A binder for this site on the S23 ribosomal protein from Geoalkalibacter has a mixed chemical problem to solve. Hydrophobic side chains and exposed backbone lie among lysines and arginines, so it must cover nonpolar surface while satisfying the polar groups beside it. Everything said here about structure and binding is computed rather than measured.

Target sequence: MEKPHKKLNVWQKAVDLSVDTYRITESFPKSELFGLVSQMRRAAVSVSANIAEGAARTGPKDQLHFLNIARALLSELDTHLEIALRIKFVSGTDAQLVSSLMTDVDRLLYGYMKSVRKLVS

Starting binder: SKKAEKLEDLKLQLQIAKEMADFYKDMAKENGKNGKGYEKMYKKYAKQYKDDLKKYKKALDGDDDDDDDDDDRRRRRRR

Modelled complex:
């Protein structure tokens, strides 16, 4: 069944980000399975989960709470990606692909939060 | 340009207001008599959509040019 939050552009982009995060971490060293791989995948999945949870709320302040969490998780994932790039677990090409998706998600998140803030007053 | 940035921001806000209005309309429908909170949010976003549409149309016509450093004196004098 198509849940209503699945029609949200920001949710769709966040799911795309999760998929690409899983793809690029497949090539990380097996010793990182419970390290950087686990951390990156958790952060990425949690972005889309928090967007969906915020959308289901009926109060703008509750919506903003979950959107703030999603944005913080996006910043965490960005930090993980930067580390992965500098220690050469991910190629420059793959890092740019994921970074571009993160930029899209962040722009959409910021816009969504701006819209919700108009309702708080 | 700053006008282009303002139009893009307004367009995004308009799209989000429509998406959220549609979302809460669907949520209210799915929850029947328990959907009153969702219906209230639908009405808020539907109003926000109308307001955003007004802002977007005004920005397209050049009525609101405060984000643009370009000289648009002809339009301001006519408002």
């Amino acid at each position: 069944m198509e849940k209503p939050h699945k029609k949200l552009n920001v949710w769709q982009k966040a799911v795309d980000l999760s998929v690409d995060t899983y793809r690029i971490t497949e090539s990380f060293p097996k010793s990182e399975l419970f390290g950087l791989v686990s951390q990156m995948r958790r952060a990425a999945v949690s972005v889309s989960a928090n967007i969906a949870e915020g959308a289901a709320r009926t109060g703008p302040k509750d919506q903003l709470h979950f959107l703030n969490i999603a944005r913080a998780l996006l910043s965490e994932l960005d930090t993980h990606l930067e580390i992965a790039l500098r220690i050469k677990f991910v190629s420059g090409t793959d890092a740019q692909l994921v970074s571009s998706l993160m930029t899209d998600v962040d722009r959409l998140l910021y816009g969504y939060m701006k819209s919700v803030r108009k309702l708080v007053s | 340009s700053k006008k282009a940035e303002k139009l893009e921001d307004l367009k995004l806000q308009l799209q989000i207001a429509k998406e959220m209005a549609d979302f809460y309309k669907d949520m209210a429908k799915e929850n029947g008599k328990n959907g009153k909170g969702y219906e209230k949010m639908y009405k808020k976003y539907a109003k926000q959509y109308k307001d955003d549409l007004k802002k977007y149309k005004k920005a397209l016509d050049g009525d609101d040019d405060d984000d643009d450093d370009d000289d648009d004196r002809r339009r301001r004098r006519r408002r």

The starting minibinder meets the target with two helices. The first runs from the target's R107, G111 and Y112 to its N-terminal patch around P4 and L8. The second reaches the target's loop around T58 and its helical K118 and L119. Each design is made from the running best and compared with it.

The first replacement is R74L, in the binder's charged tail, where the arginine has no lasting contact with the target. The design comes out level with the start in the prediction. The leucine finds no partner either, so the position appears to lie outside the interface.

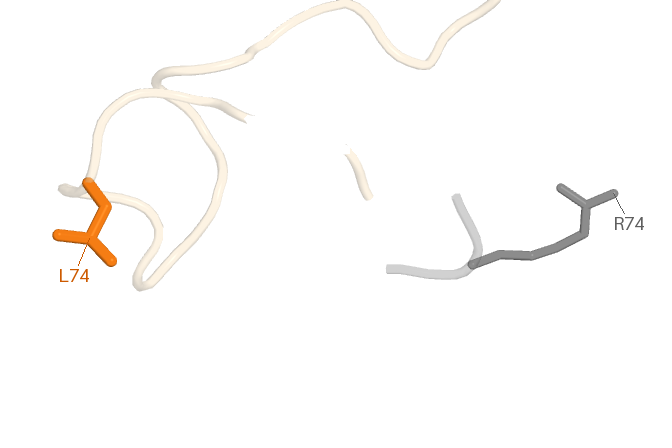
R74L, with no target residue near enough to draw; close-ups show the old side chain in gray, the new one in orange and target residues in blue. The close-ups each come from a single predicted structure, whose polar contacts are dashed; the text follows the consensus of the predictions, so the two can differ.

Q13W changes a first-helix glutamine that hydrogen bonds to the target's G111 backbone and K118 and rests against K114. This design comes out far behind in the prediction, and the binder has no reliable placement. A large, rigid indole probably cannot fit so close to the target helix or reproduce the amide's bonds.

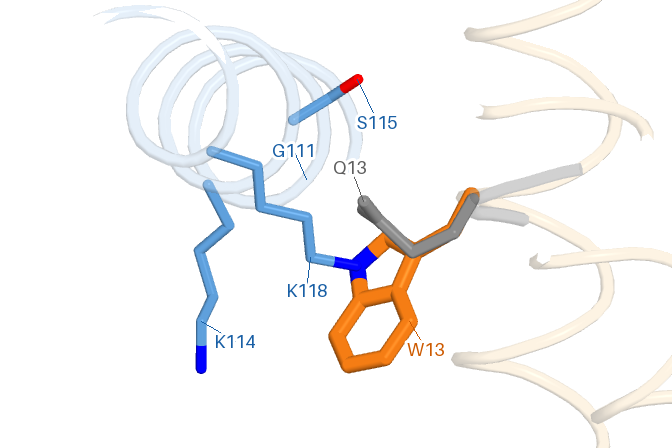
Q13W with target residues G111, K114, S115 and K118.

On the second helix, K44H replaces a lysine that leans on the target's L119. The prediction puts it behind the start. Histidine still touches L119, so the contacts do not explain the loss, although a short ring may follow that surface less well than a flexible chain.

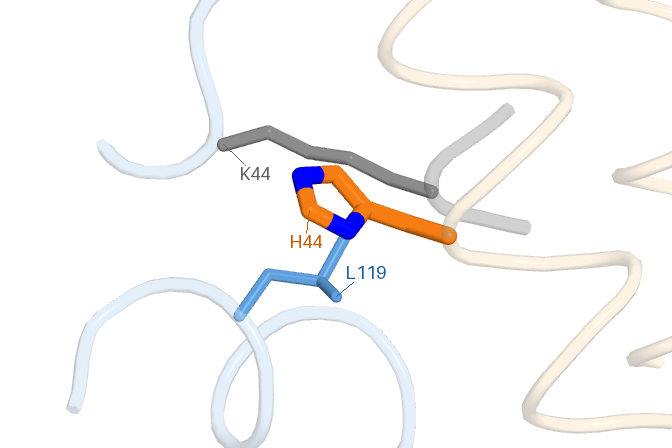
K44H beside the target's L119.

E30K reverses the charge of a first-helix residue that lies against the target's P4. The result is about even in the prediction. Lysine keeps the proline contact and adds a hydrogen bond to the backbone of the target's E2, perhaps too exposed to water to be worth much.

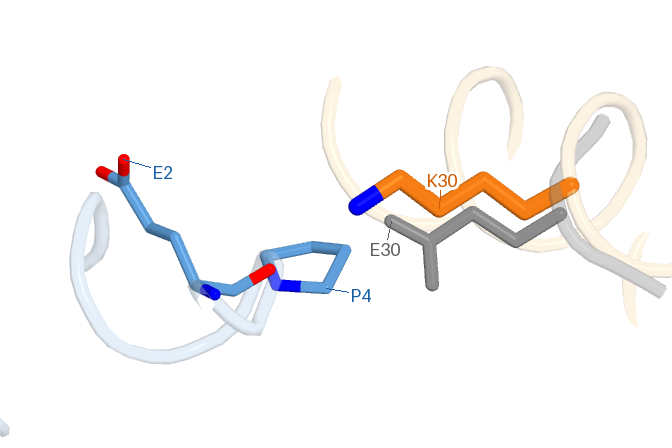
E30K with the target's E2 and P4.

E30Q puts a neutral amide at the same position over the target's P4. Again the prediction is essentially unchanged. Glutamine also rests on the proline, which suggests that this contact uses the carbon stem of the side chain, whatever the charge at its tip.

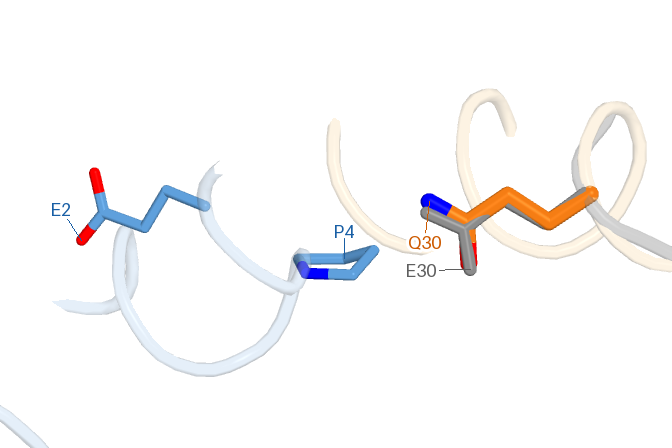
E30Q near target residues E2 and P4.

E19L replaces the first-helix glutamate that hydrogen bonds to the backbone of the target's N9. In the prediction the design falls far behind, with no dependable binding arrangement. Leucine cannot accept a hydrogen bond, so it likely removes an anchor and leaves a target backbone group unsatisfied.

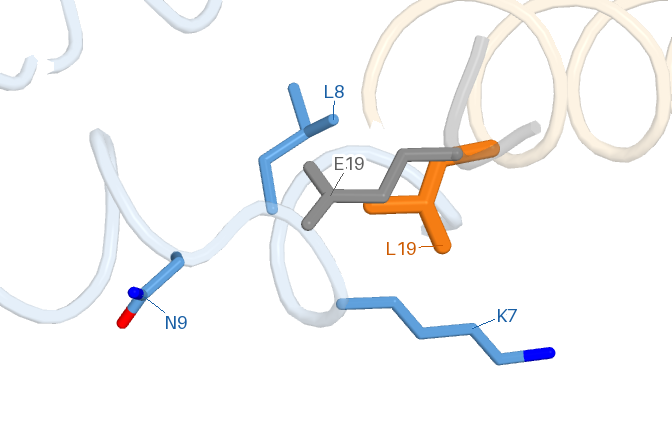
E19L with the target's K7, L8 and N9.

K44M returns to the binder lysine that touches the target's L119. It comes out level in the prediction. Methionine reaches both L119 and P60 on the target, and the binder's M41 picks up the target's G59. With lysine and methionine equivalent and histidine behind, a flexible chain seems to matter more here than charge. The start remains the running best.

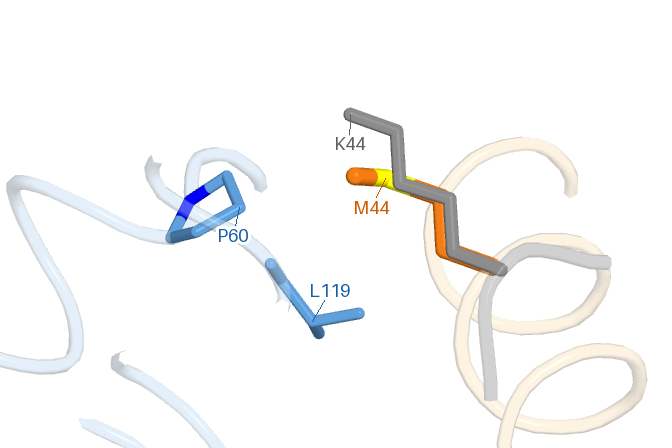
K44M with target residues P60 and L119.

M20L alters a methionine in the middle of the first helix that contacts the target's L8 and Y112. The design comes out ahead in the prediction and becomes the running best. Leucine retains only Y112. Elsewhere, the binder's Q48 now touches the target's S115 and bonds to its backbone, while the binder's Q13 loses its bond to K118. A shorter, less flexible hydrophobe may let the helices settle more comfortably against the target.

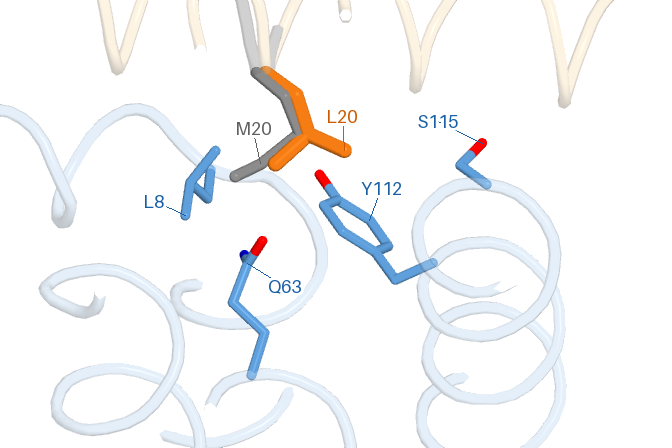
M20L with the target's L8, Q63, Y112 and S115.

With L20 in place, the binder's E19 hydrogen bonds to the target's Y112 as well as the N9 backbone, and E19R reverses its charge. The prediction places this design far behind the running best. Arginine merely rests against N9, making neither bond, and the binder's Y24 loses its bond to the target's R57 backbone. Neither leucine nor arginine has a side chain that accepts hydrogen bonds, which points to the carboxylate as the feature this site needs.

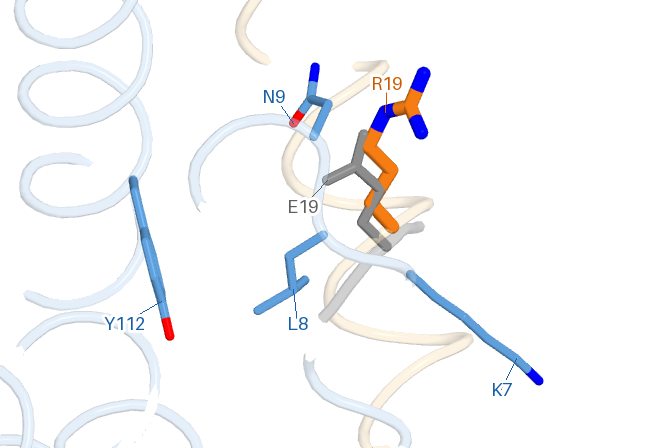
E19R with target residues K7, L8, N9 and Y112.

Q48I replaces a second-helix glutamine that lies against the target's S115 and K118, bonding to both the side chain and backbone of the serine. It comes out ahead in the prediction and is carried forward with M20L. Isoleucine gives up the serine and nestles against the target's K118 and L119. The binder's Q13 regains its bond to K118, and its K55 is no longer close to that like charge. Covering the leucine and the lysine's carbon chain is plausibly worth more than hydrogen bonds that water could also supply.

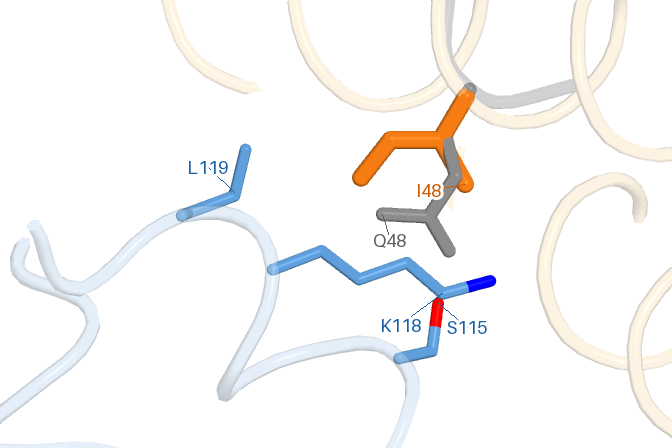
Q48I with the target's S115, K118 and L119.

M27Y puts an aromatic ring in place of a first-helix methionine that touches the target's P4. The design lands behind the running best in the prediction. Tyrosine touches the same proline and gains nothing else. The contacts offer no clear cause, though the ring may be too bulky or stiff for this spot.

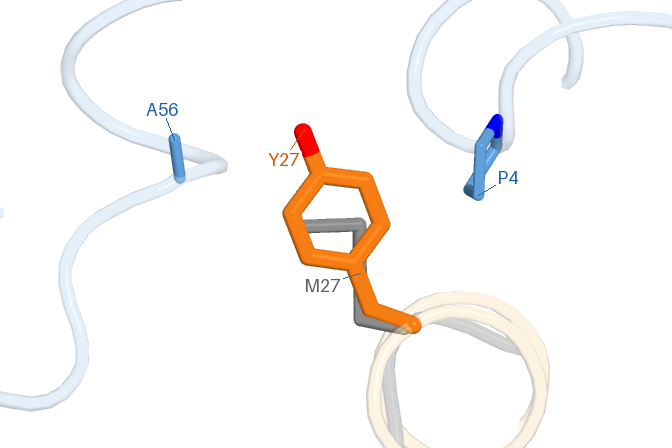
M27Y with target residues P4 and A56.

Q13L revisits the binder glutamine that bonds to the target's G111 backbone and K118 and lies along K114. This one comes out behind in the prediction. Leucine stays in contact with G111 and K114 but forms no hydrogen bonds, and a new contact between the binder's Y45 and the target's S115 does not compensate. Taken with tryptophan, this suggests the position needs both modest size and a polar tip.

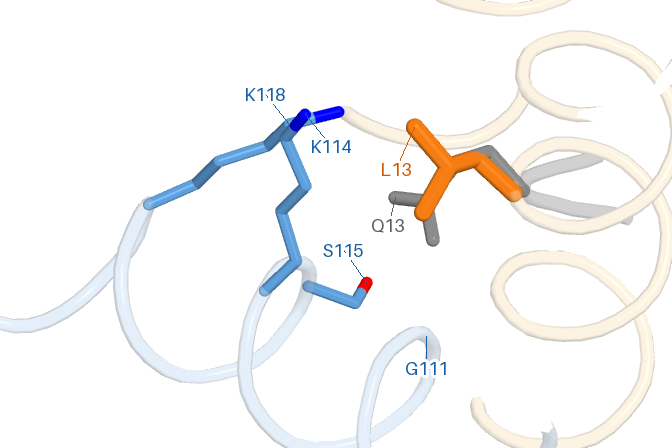
Q13L with the target's G111, K114, S115 and K118.

D9E lengthens an acidic residue early in the first helix, which in the running best only grazes the target's R107. The prediction shows no real change. Glutamate reaches the target's K114 to form a salt bridge, while the binder's K55 moves back near the target's K118. These effects may cancel, or an exposed ion pair may simply add little.

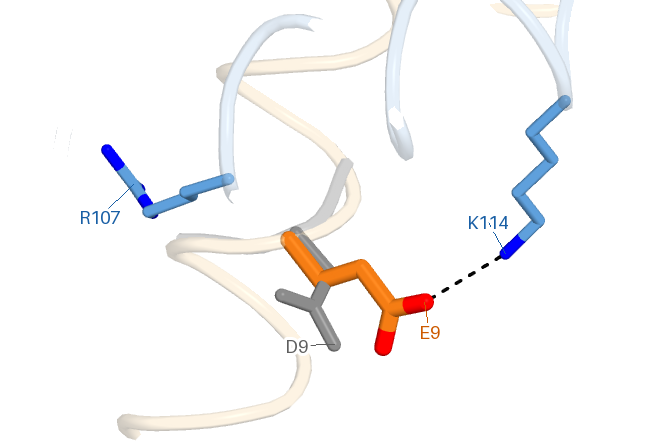
D9E with target residues R107 and K114.

F23L shrinks the first-helix residue that sits among the target's P4, H5, L8 and A55. The design moves ahead in the prediction and is the new running best, carrying L20, L23 and I48. Leucine keeps all those partners, and the binder's Y24, M27 and M41 gain contact with the target's Q63, A56 and P60, respectively. Hydrogen bonds from the binder's Q13 to K118 and from its Y24 to the A55 backbone are lost. The smaller side chain probably lets its neighbours fit more closely.

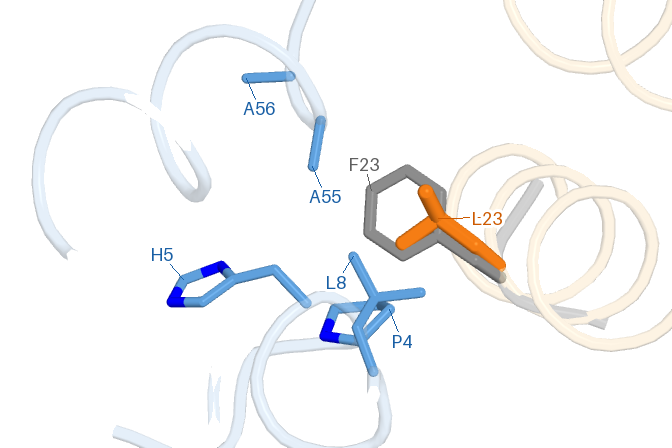
F23L with the target's P4, H5, L8, A55 and A56.

M41L changes a second-helix methionine that spans the target's T58 and P60. It finishes level with the running best in the prediction and is not kept. Leucine holds only T58. The binder's Y24 shifts from the target's R57 and Q63 toward A55, its Y38 adds contact with A56, and its L23 leaves A55. The interface seems to trade one set of contacts for a comparable one.

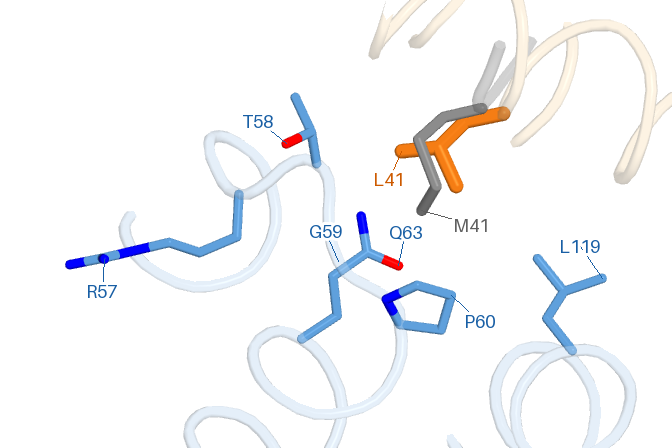
M41L with target residues R57, T58, G59, P60, Q63 and L119.

L12A trims a first-helix leucine that lies against the target's R107. The design comes out far behind in the prediction. Alanine makes no lasting contact, the binder's Q13 and I16 lose their hold on the target's G111, and its E19 loses the bond to Y112. Gains at the target's K118, A55 and S115 do not make up for this. The leucine likely covers the arginine's carbon chain and keeps this stretch of helix seated.

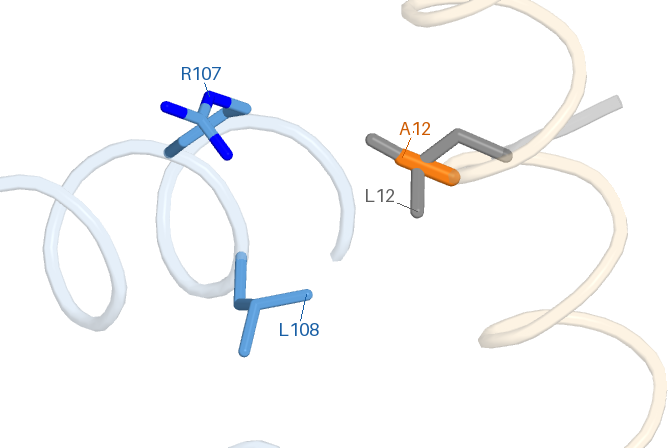
L12A with the target's R107 and L108.

E30Q is now made in the current running best, where the binder's glutamate still touches the target's P4. The two come out even in the prediction. Glutamine preserves that contact, so the position seems as indifferent to losing its charge as it was in the starting binder.

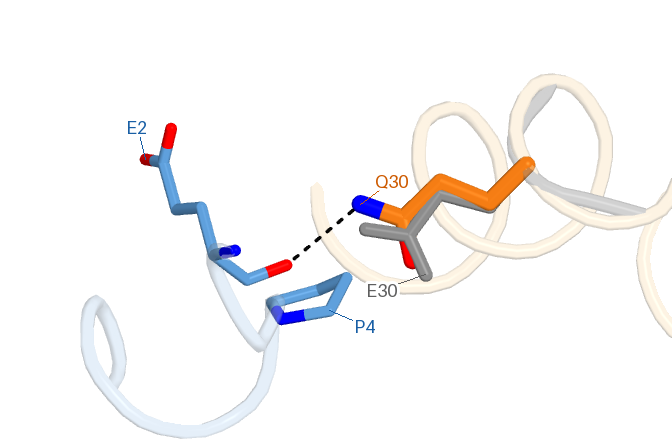
E30Q with the target's E2 and P4.

E30R places arginine at that same binder position against the target's P4. It too is level in the prediction. Like lysine, it keeps the proline contact and bonds to the target's E2 backbone, while the binder's D26 loses its salt bridge to the target's K7. These outer polar contacts appear to be exchangeable.

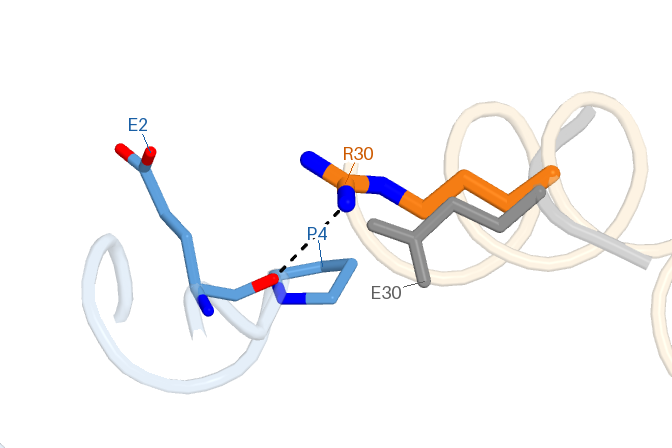
E30R beside target residues E2 and P4.

D26V replaces the first-helix aspartate that touches the target's P4 and pairs with its K7. The design comes out neither ahead nor behind in the prediction. Valine keeps the proline contact without the salt bridge, while the binder's M27 loses the target's A56 and its E30 loses P4. The salt bridge therefore looks dispensable.

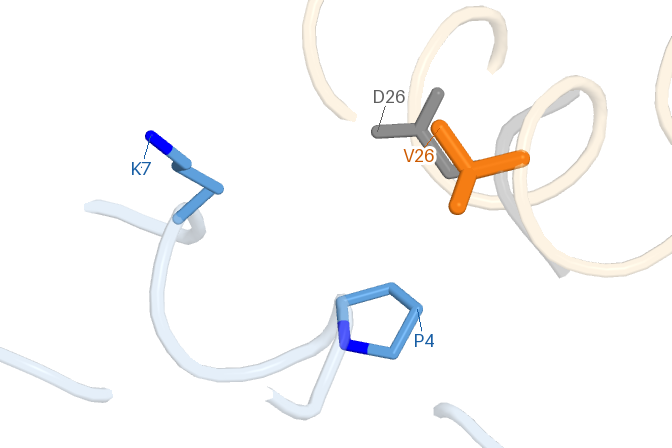
D26V with the target's P4 and K7.

The best design overall combines M20L, F23L and Q48I. It comes out far ahead of the start in the prediction, with a confidently modelled interface.

Final binder: SKKAEKLEDLKLQLQIAKELADLYKDMAKENGKNGKGYEKMYKKYAKIYKDDLKKYKKALDGDDDDDDDDDDRRRRRRR

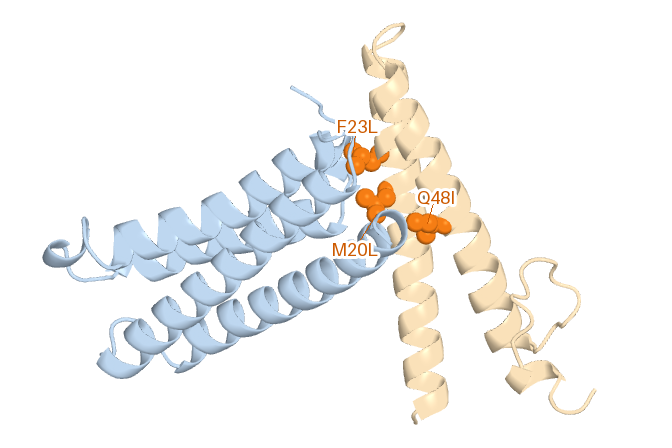
The final complex, with the target in pale blue, the binder in pale orange and the side chains that differ from the start as orange spheres.

For this target, the predictions favor medium-sized aliphatic side chains fitted around polar anchors. On the binder, they favor leucine at 12 against the target's R107, at 20 against Y112 and at 23 among P4, H5, L8 and A55, with isoleucine at 48 over K118 and L119. The anchors are the binder's Q13, whose amide bonds to the target's G111 backbone, and E19, whose carboxylate bonds to the N9 backbone and Y112. The binder's I16, Y24, Y38 and Y45 also line the modelled interface, but their importance is untested.

The predictions argue against shrinking binder position 12 to alanine, making 13 or 19 hydrophobic, or putting a positive charge at 19. Rings fare less well than the alternatives at 13, 23, 27 and 44. Binder positions 9, 26, 30, 41 and 74 tolerate the replacements tried, and extra salt bridges or hydrogen bonds at the edge of the site bring no predicted gain.